# A minibinder for a Streptomyces cyclase

The target was a cyclase from Streptomyces.

Target sequence: MTRFELETRIAAPVPLVFGLSLDVDAHTASMARSGERAVAGVTSGTMALGDTVTWRARHFGVVWRMTSRITAYDHPTHFVDEQTAGPFHHWWHAHHFTPDGHGGTLMRDEITFQAPLGPLGRLAERAALDRYMPHLMRERNAHLRAVAEREAGGAPGGGVGGG

Starting binder sequence: HPNESPEEKARREARKEELQAILSITDGAHLILKVLLEVVEERAPGSKLGKKIAKALRKGIRAFQKIIRVLERQIAALD

This is the structural model for those sequences.
């Protein structure tokens, strides 16, 4: 079982960042380089508690199909998605959103995953996936931050005074 | 699926779900073999043992690719 955490400071209000994190269209845009697409479940718009989405993406030259479900939901501070069908033995991802004290958001991601195939999976984790998965999530988070800050008016000066 | 009863629809959808779950697990196995092949080719490209392992991994990868194609066709037939 591999566990890692990421923290990302985002110059955008908590409810905006929370909403974008559950937006299927925003996620698709954030993972465009892997060709990730929503192919079943909630394929457009915002996910809520109990919703599923099935993702199709390419990594290491292999197509992945993964179904995730929103299994915990506390607007606007917390939600969890878990794999219900997919390439991992286990996948669990908690999202936390707290104010940063300056009108922005401190977003924390807590991820636990386990590759399949027992000892071979453990070897693939140690040899590659333990570095690859955090890297992939950092790229996702950087894109989410860019979108959130643009919507909050970070680029054109905030529009209506910060929010 | 004109004239499909609610019960027939439920059975078709359950079968599709089962096949999709099997496909997703198969994707995981396929990925793990691809990851291991890349590691072997990066770290032991010229070694006799590395070549034997790479050959076995490629054989397994090809087998999983065939299985994936069959599953994809079966799922498409239920759409």

All structures and outcomes described here were computed, and none was measured.

## The middle of the first helix

In round 1, the G28F+L31V change was predicted to hurt binding badly. Binder Gly28 had grazed target Pro87 and Pro116, while binder Leu31 had rested against target Phe60 and Trp64. The variant could not be placed reliably on the target. A phenyl ring may not have fitted where glycine sat, and valine may have been too short to reach the aromatic residues, but the two effects could not be separated. Neither substitution was kept.

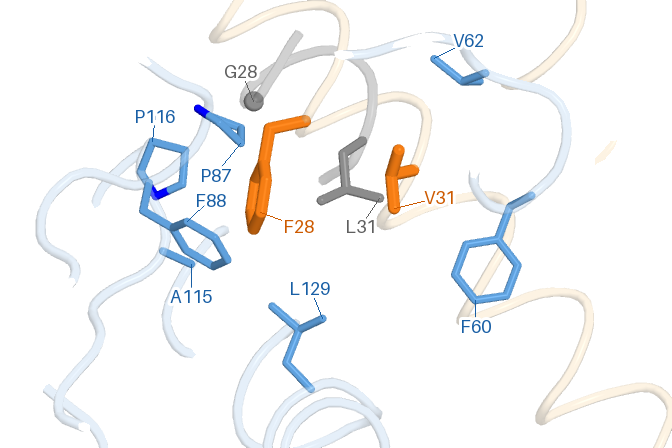
G28F+L31V near target Phe60, Val62, Pro87 and Pro116, with old side chains in gray, new ones in orange and target residues in blue. Here and below, any dashes link polar atoms that lie close in one sampled model; the discussion ignores those that don't recur across predictions.

With K34I in place in round 2, the binder was expected to bind less well. Binder Lys34 had touched target Val62. Isoleucine kept that contact and reached target Phe60, but binder Val35 lost target Ala124. Added hydrophobic contact at one position may thus have disturbed packing at the next. The parent sequence, meaning the best design so far, retained its lysine.

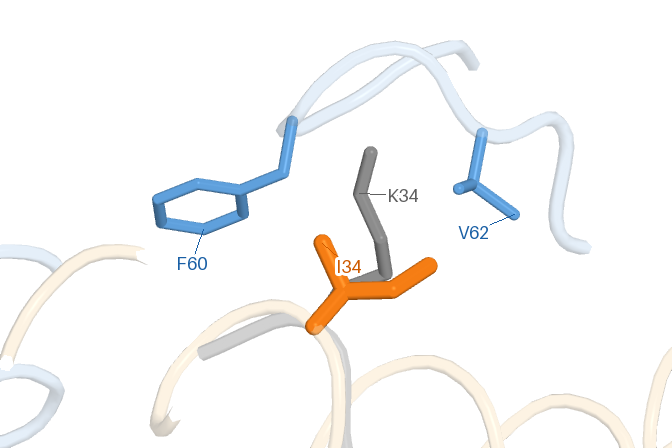
K34I beside target Phe60 and Val62.

## Around target Gly86 and Arg65

Taken as a pair, S24A+I25A appeared to favor binding in the round 3 prediction. Binder position 24 still lay against target Gly86, and position 25 still only brushed it, while binder Leu31 gained a contact with target Val62. Alanine favors helices and may have steadied this stretch, although neither substitution could be credited individually. Both entered the parent sequence.

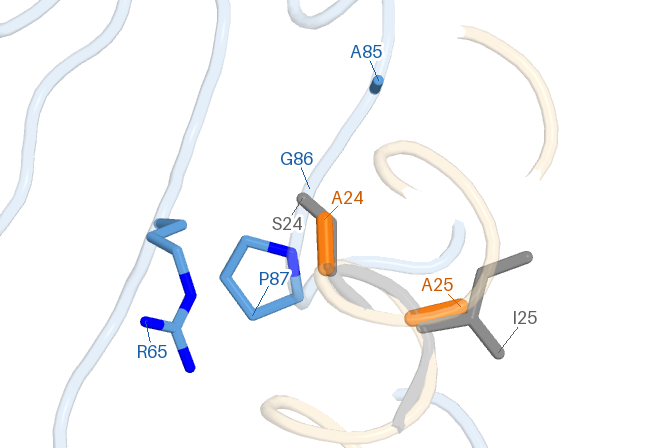
S24A+I25A near target Arg65, Ala85, Gly86 and Pro87.

Under D27E, in round 4, the modelled interface became neither stronger nor weaker. Binder Asp27 had formed a salt bridge with Arg65, on a target strand. Glutamate, longer by a methylene group, preserved the bridge, hydrogen-bonded to that arginine's backbone and touched target Trp64. Elsewhere, binder Arg43 settled against target Ala127, but binder Leu23 lost target Arg65. The gains and the loss may have balanced, and the substitution was set aside.

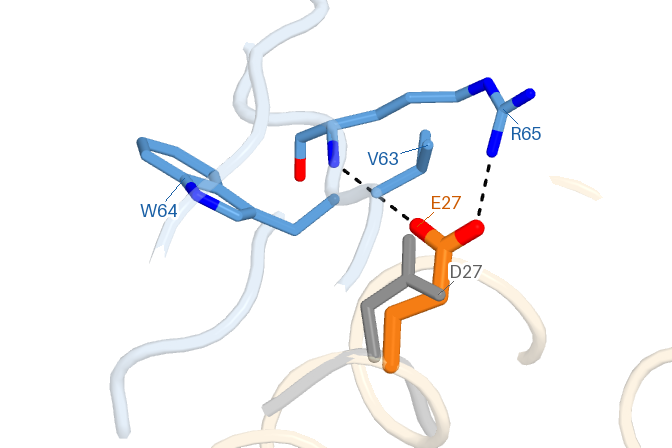
D27E alongside target Val63, Trp64 and Arg65.

In round 5, the A25L+G28F change seemed to hurt predicted binding severely. Binder Ala25 had made only glancing contact with target Gly86, as had binder Gly28 with target Pro87 and Pro116. No dependable binding arrangement emerged, and the pair was discarded. Since this round shared G28F with round 1, crowding against the target's proline-containing loops was a reasonable suspicion, though G28F was never tested alone.

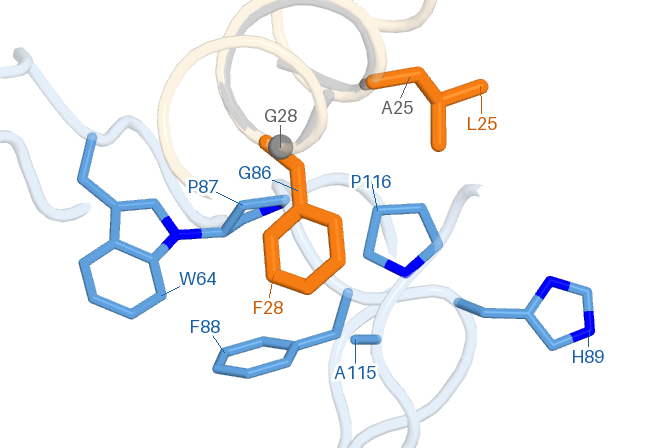
A25L+G28F laid onto the earlier design's pose, near target Trp64, Gly86, Pro87, Phe88 and Pro116.

## The target loop and helix from Ala115 to Ala127

With H30T+I32V in place in round 6, the binder was predicted to bind about as well as the parent sequence. Threonine preserved the contact between binder His30 and target Val62. Binder Ile32 had met target Ala115, Pro116, Leu117 and Ala124; valine kept the proline and leucine but exchanged the alanines for Leu120 and Gly121. Binder Leu31 lost target Val62, and binder Arg43 lost its hydrogen bond to the backbone of target Ala127. The smaller side chains seemed tolerable together but were not adopted.

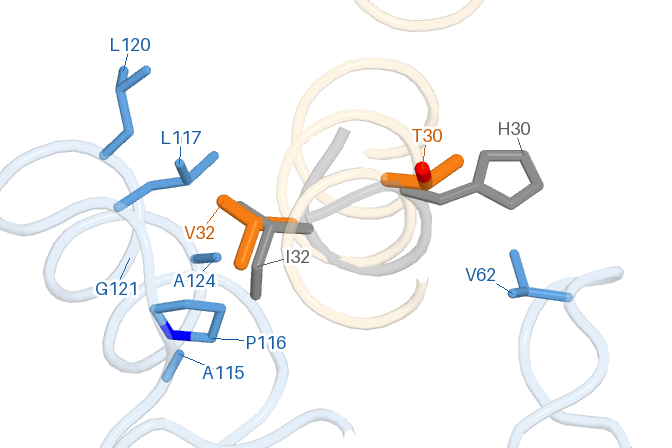
H30T+I32V with target Val62, Pro116, Leu117, Leu120, Gly121 and Ala124.

Taken on its own in round 7, L36F appeared to disfavor modelled binding strongly. Binder Leu36 had nestled against Leu120, Leu123 and Ala124 on a target helix, and phenylalanine met the same residues. However, binder Leu31 lost target Val62, and binder Ile32 lost target Ala115. The larger, rigid ring may have shifted the binder's helix, although these modest contact changes hardly explained so large a drop. Leucine stayed.

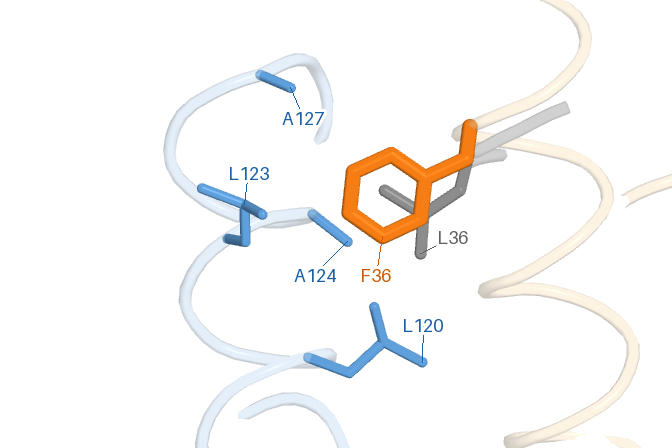
L36F against target Leu120, Leu123, Ala124 and Ala127.

## The aromatic patch and its flanks

Under D27E+L31F, in round 8, the interface was predicted to become stronger. Binder Phe31 kept the leucine's contacts with target Phe60, Val62 and Trp64 and extended to His59 and Leu129. Binder Glu27 again supplemented its salt bridge with a hydrogen bond to the backbone of target Arg65 and contact with Trp64. Binder Val35 gained target Leu129 and binder Arg43 leaned on target Ala127, while binder Leu23 lost target Arg65.

Because D27E alone had been neutral in the same parent sequence, the likely explanation was that phenylalanine filled this aromatic patch more fully, possibly with help from the glutamate. Both substitutions were carried forward.

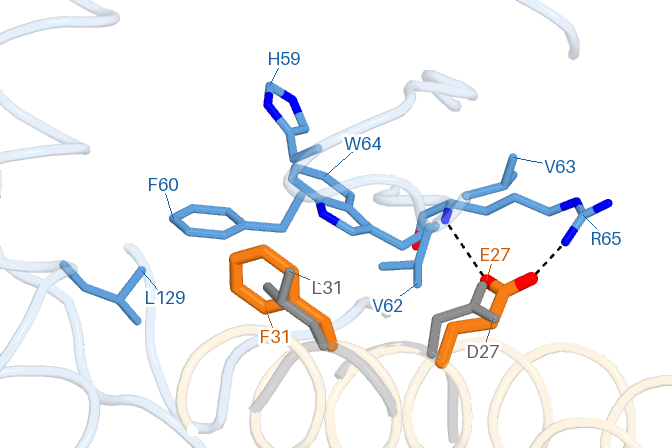
D27E+L31F among target His59, Phe60, Val62, Trp64, Arg65 and Leu129.

In round 9, the I32S+R43V change was computed to hurt binding greatly. Binder Ile32 had covered target Ala115, Pro116, Leu117 and Ala124. Binder Arg43 had touched target Ala127 and hydrogen-bonded to its backbone, despite the nearby positive charge of target Arg131. The variant gave no trustworthy complex and was dropped. Serine offered little to a nonpolar surface, and valine removed a hydrogen-bonding side chain along with the possible repulsion, so either substitution could have contributed.

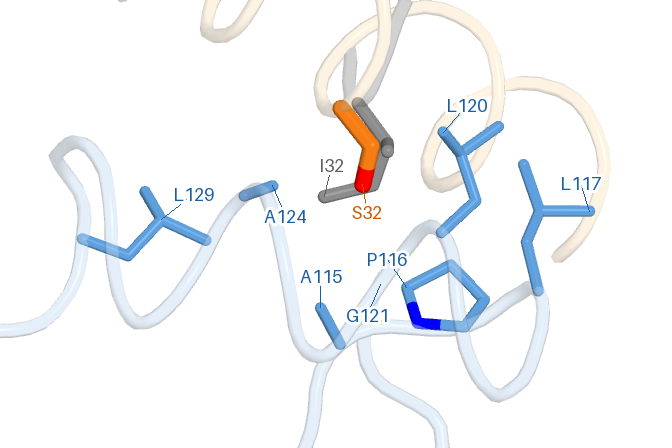
I32S near target Ala115, Pro116, Leu117 and Ala124.

With E27A in place in round 10, the binder was expected to hold the target less tightly. Alanine still touched target Trp64, but the glutamate's salt bridge and backbone hydrogen bond to target Arg65 were gone. Binder Leu33 gained target Leu117, while binder Phe31 lost target Val62. Since aspartate and glutamate had performed alike, the carboxylate probably mattered more than the exact length of the side chain. Glu27 remained in the parent sequence.

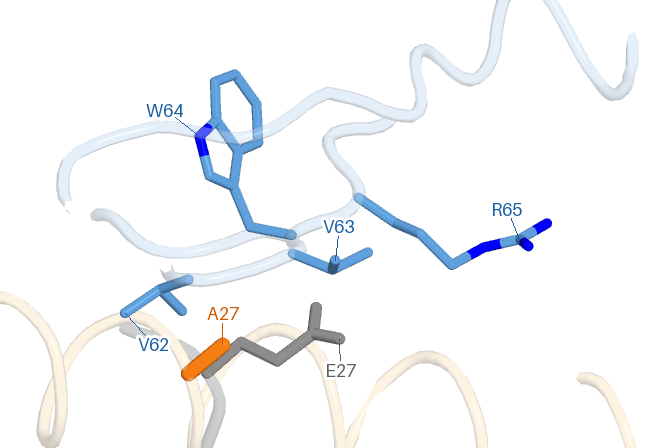
E27A beside target Val62, Val63, Trp64 and Arg65.

## Beyond the contact surface

Taken on its own, F64L appeared neutral for predicted binding in round 11. Binder position 64 lay in the second helix, where neither phenylalanine nor leucine made lasting contact with the target. Binder Phe31 lost target Val62 without evident cost, which suggested caution in blaming that contact for earlier declines. The parent sequence was unchanged.

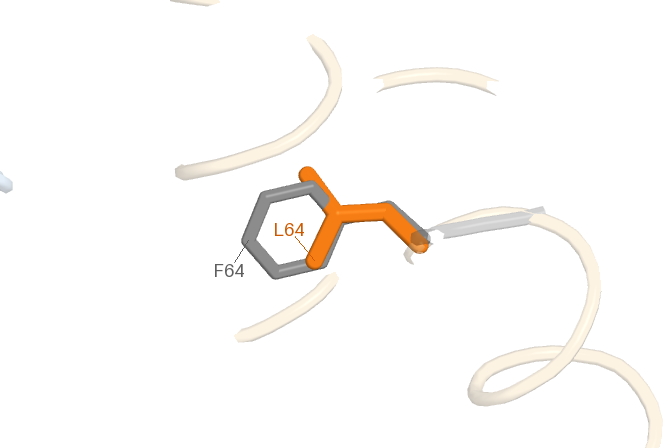
F64L in the binder, with no target residue close enough to be drawn.

Under E7A, in round 12, the computed strength of the interface stayed about the same. Binder Glu7 sat early in the first helix, and neither it nor the alanine engaged the target consistently. Unlike the acid at binder position 27, this one had no target partner to lose. The substitution was not retained.

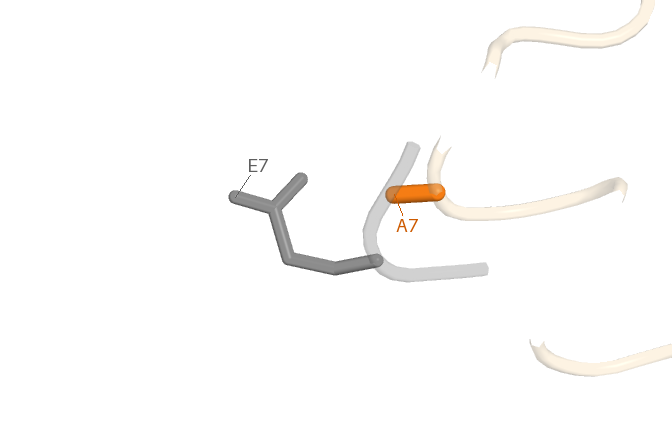
E7A in the binder, with no target residue near enough to show.

## Along the binding face of the first helix

In round 13, the I32Y+L36N change seemed to hurt modelled binding sharply. Binder Ile32 and Leu36 had together covered a nonpolar stretch comprising target Ala115, Pro116, Leu117, Leu120, Leu123 and Ala124. With a bulky tyrosine and a polar asparagine in their places, the binder's position on the target became uncertain. Crowding, lost hydrophobic contact or both could have been responsible, and the pair was rejected.

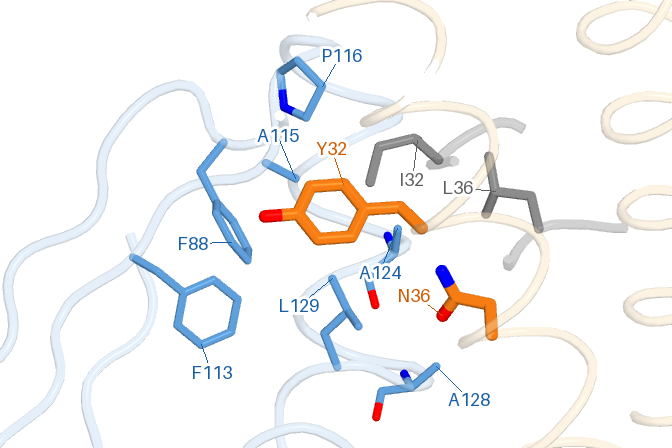
I32Y+L36N near target Phe88, Phe113, Pro116, Ala124 and Leu129.

With A24Y in place in round 14, the binder was predicted to bind the target better. Binder Ala24 had reached only target Gly86. Tyrosine kept that contact and spread onto Thr54, Arg65 and Ala85 in the target's strands. A broad ring can lie over small residues and along an arginine side chain, so it plausibly covered surface that alanine had left unused. Tyr24 joined the parent sequence.

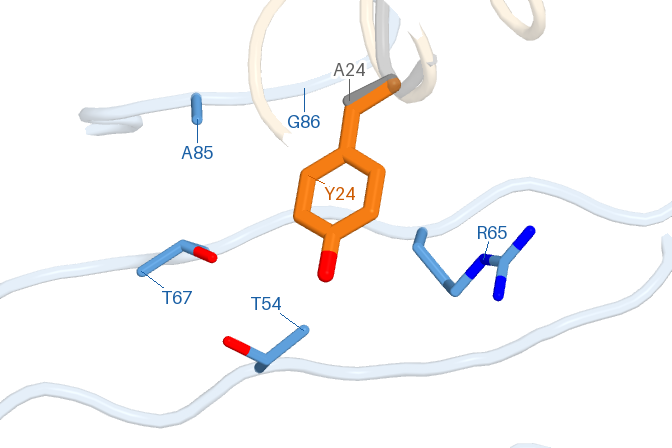
A24Y with target Thr54, Arg65, Thr67, Ala85 and Gly86.

Taken on its own in round 15, I32Y appeared to disfavor predicted binding heavily. Tyrosine kept the isoleucine's contacts with target Ala115, Pro116 and Ala124, lost Leu117, and reached Phe88, Gly121 and Leu129. Wider contact did not mean a better fit: the ring may have been too large, or its hydroxyl poorly suited to nonpolar surroundings. This substitution could therefore have sufficed for the decline in round 13, leaving the effect of L36N unknown. Isoleucine was retained.

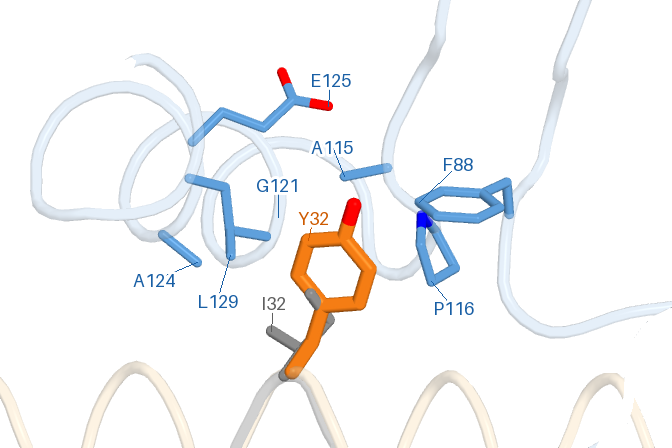
I32Y among target Phe88, Ala115, Pro116, Gly121, Ala124 and Leu129.

## The interface as a whole

The best design came from round 14. It carried S24Y+I25A+D27E+L31F relative to the start, was predicted to bind far better, and had a confidently modelled interface.

Final binder sequence: HPNESPEEKARREARKEELQAILYATEGAHFILKVLLEVVEERAPGSKLGKKIAKALRKGIRAFQKIIRVLERQIAALD

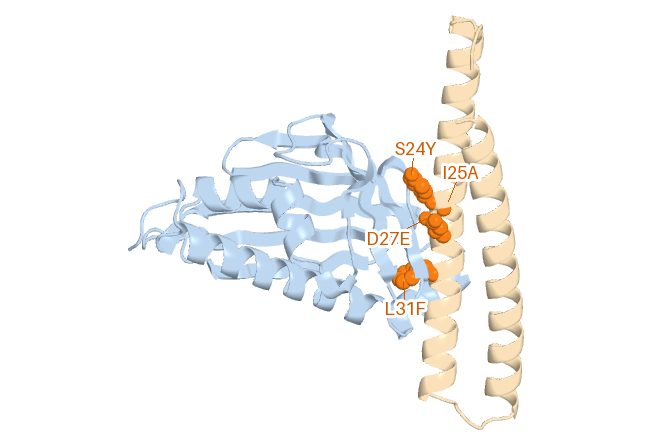
The whole final complex, with the target in pale blue, the binder in pale orange and side chains that differ from the start as orange spheres.

The predictions favored a binder whose first helix presented a hydrophobic face with carefully placed bulk. Aromatic rings suited binder position 24, over target Thr54, Arg65, Ala85 and Gly86, and probably position 31, against target His59, Phe60, Val62 and Leu129. Binder position 27 did best with an acid facing target Arg65. Positions 32 and 36 favored aliphatic side chains: isoleucine, or perhaps valine, by the target's Pro116 loop, and leucine against its Leu120 helix.

Binder Lys34 was preferred to isoleucine, whereas Ala25 was supported only as part of a pair. Binder Val35, Val39 and Arg43 extended the contact along the target helix, and Glu72 in the binder's second helix also paired with target Arg65, but none was varied alone.

The predictions argued against aromatic bulk at binder positions 32 and 36 and against removing the acid at 27. On the less certain evidence of paired substitutions, they also favored keeping position 28 small and avoiding a small polar residue at 32.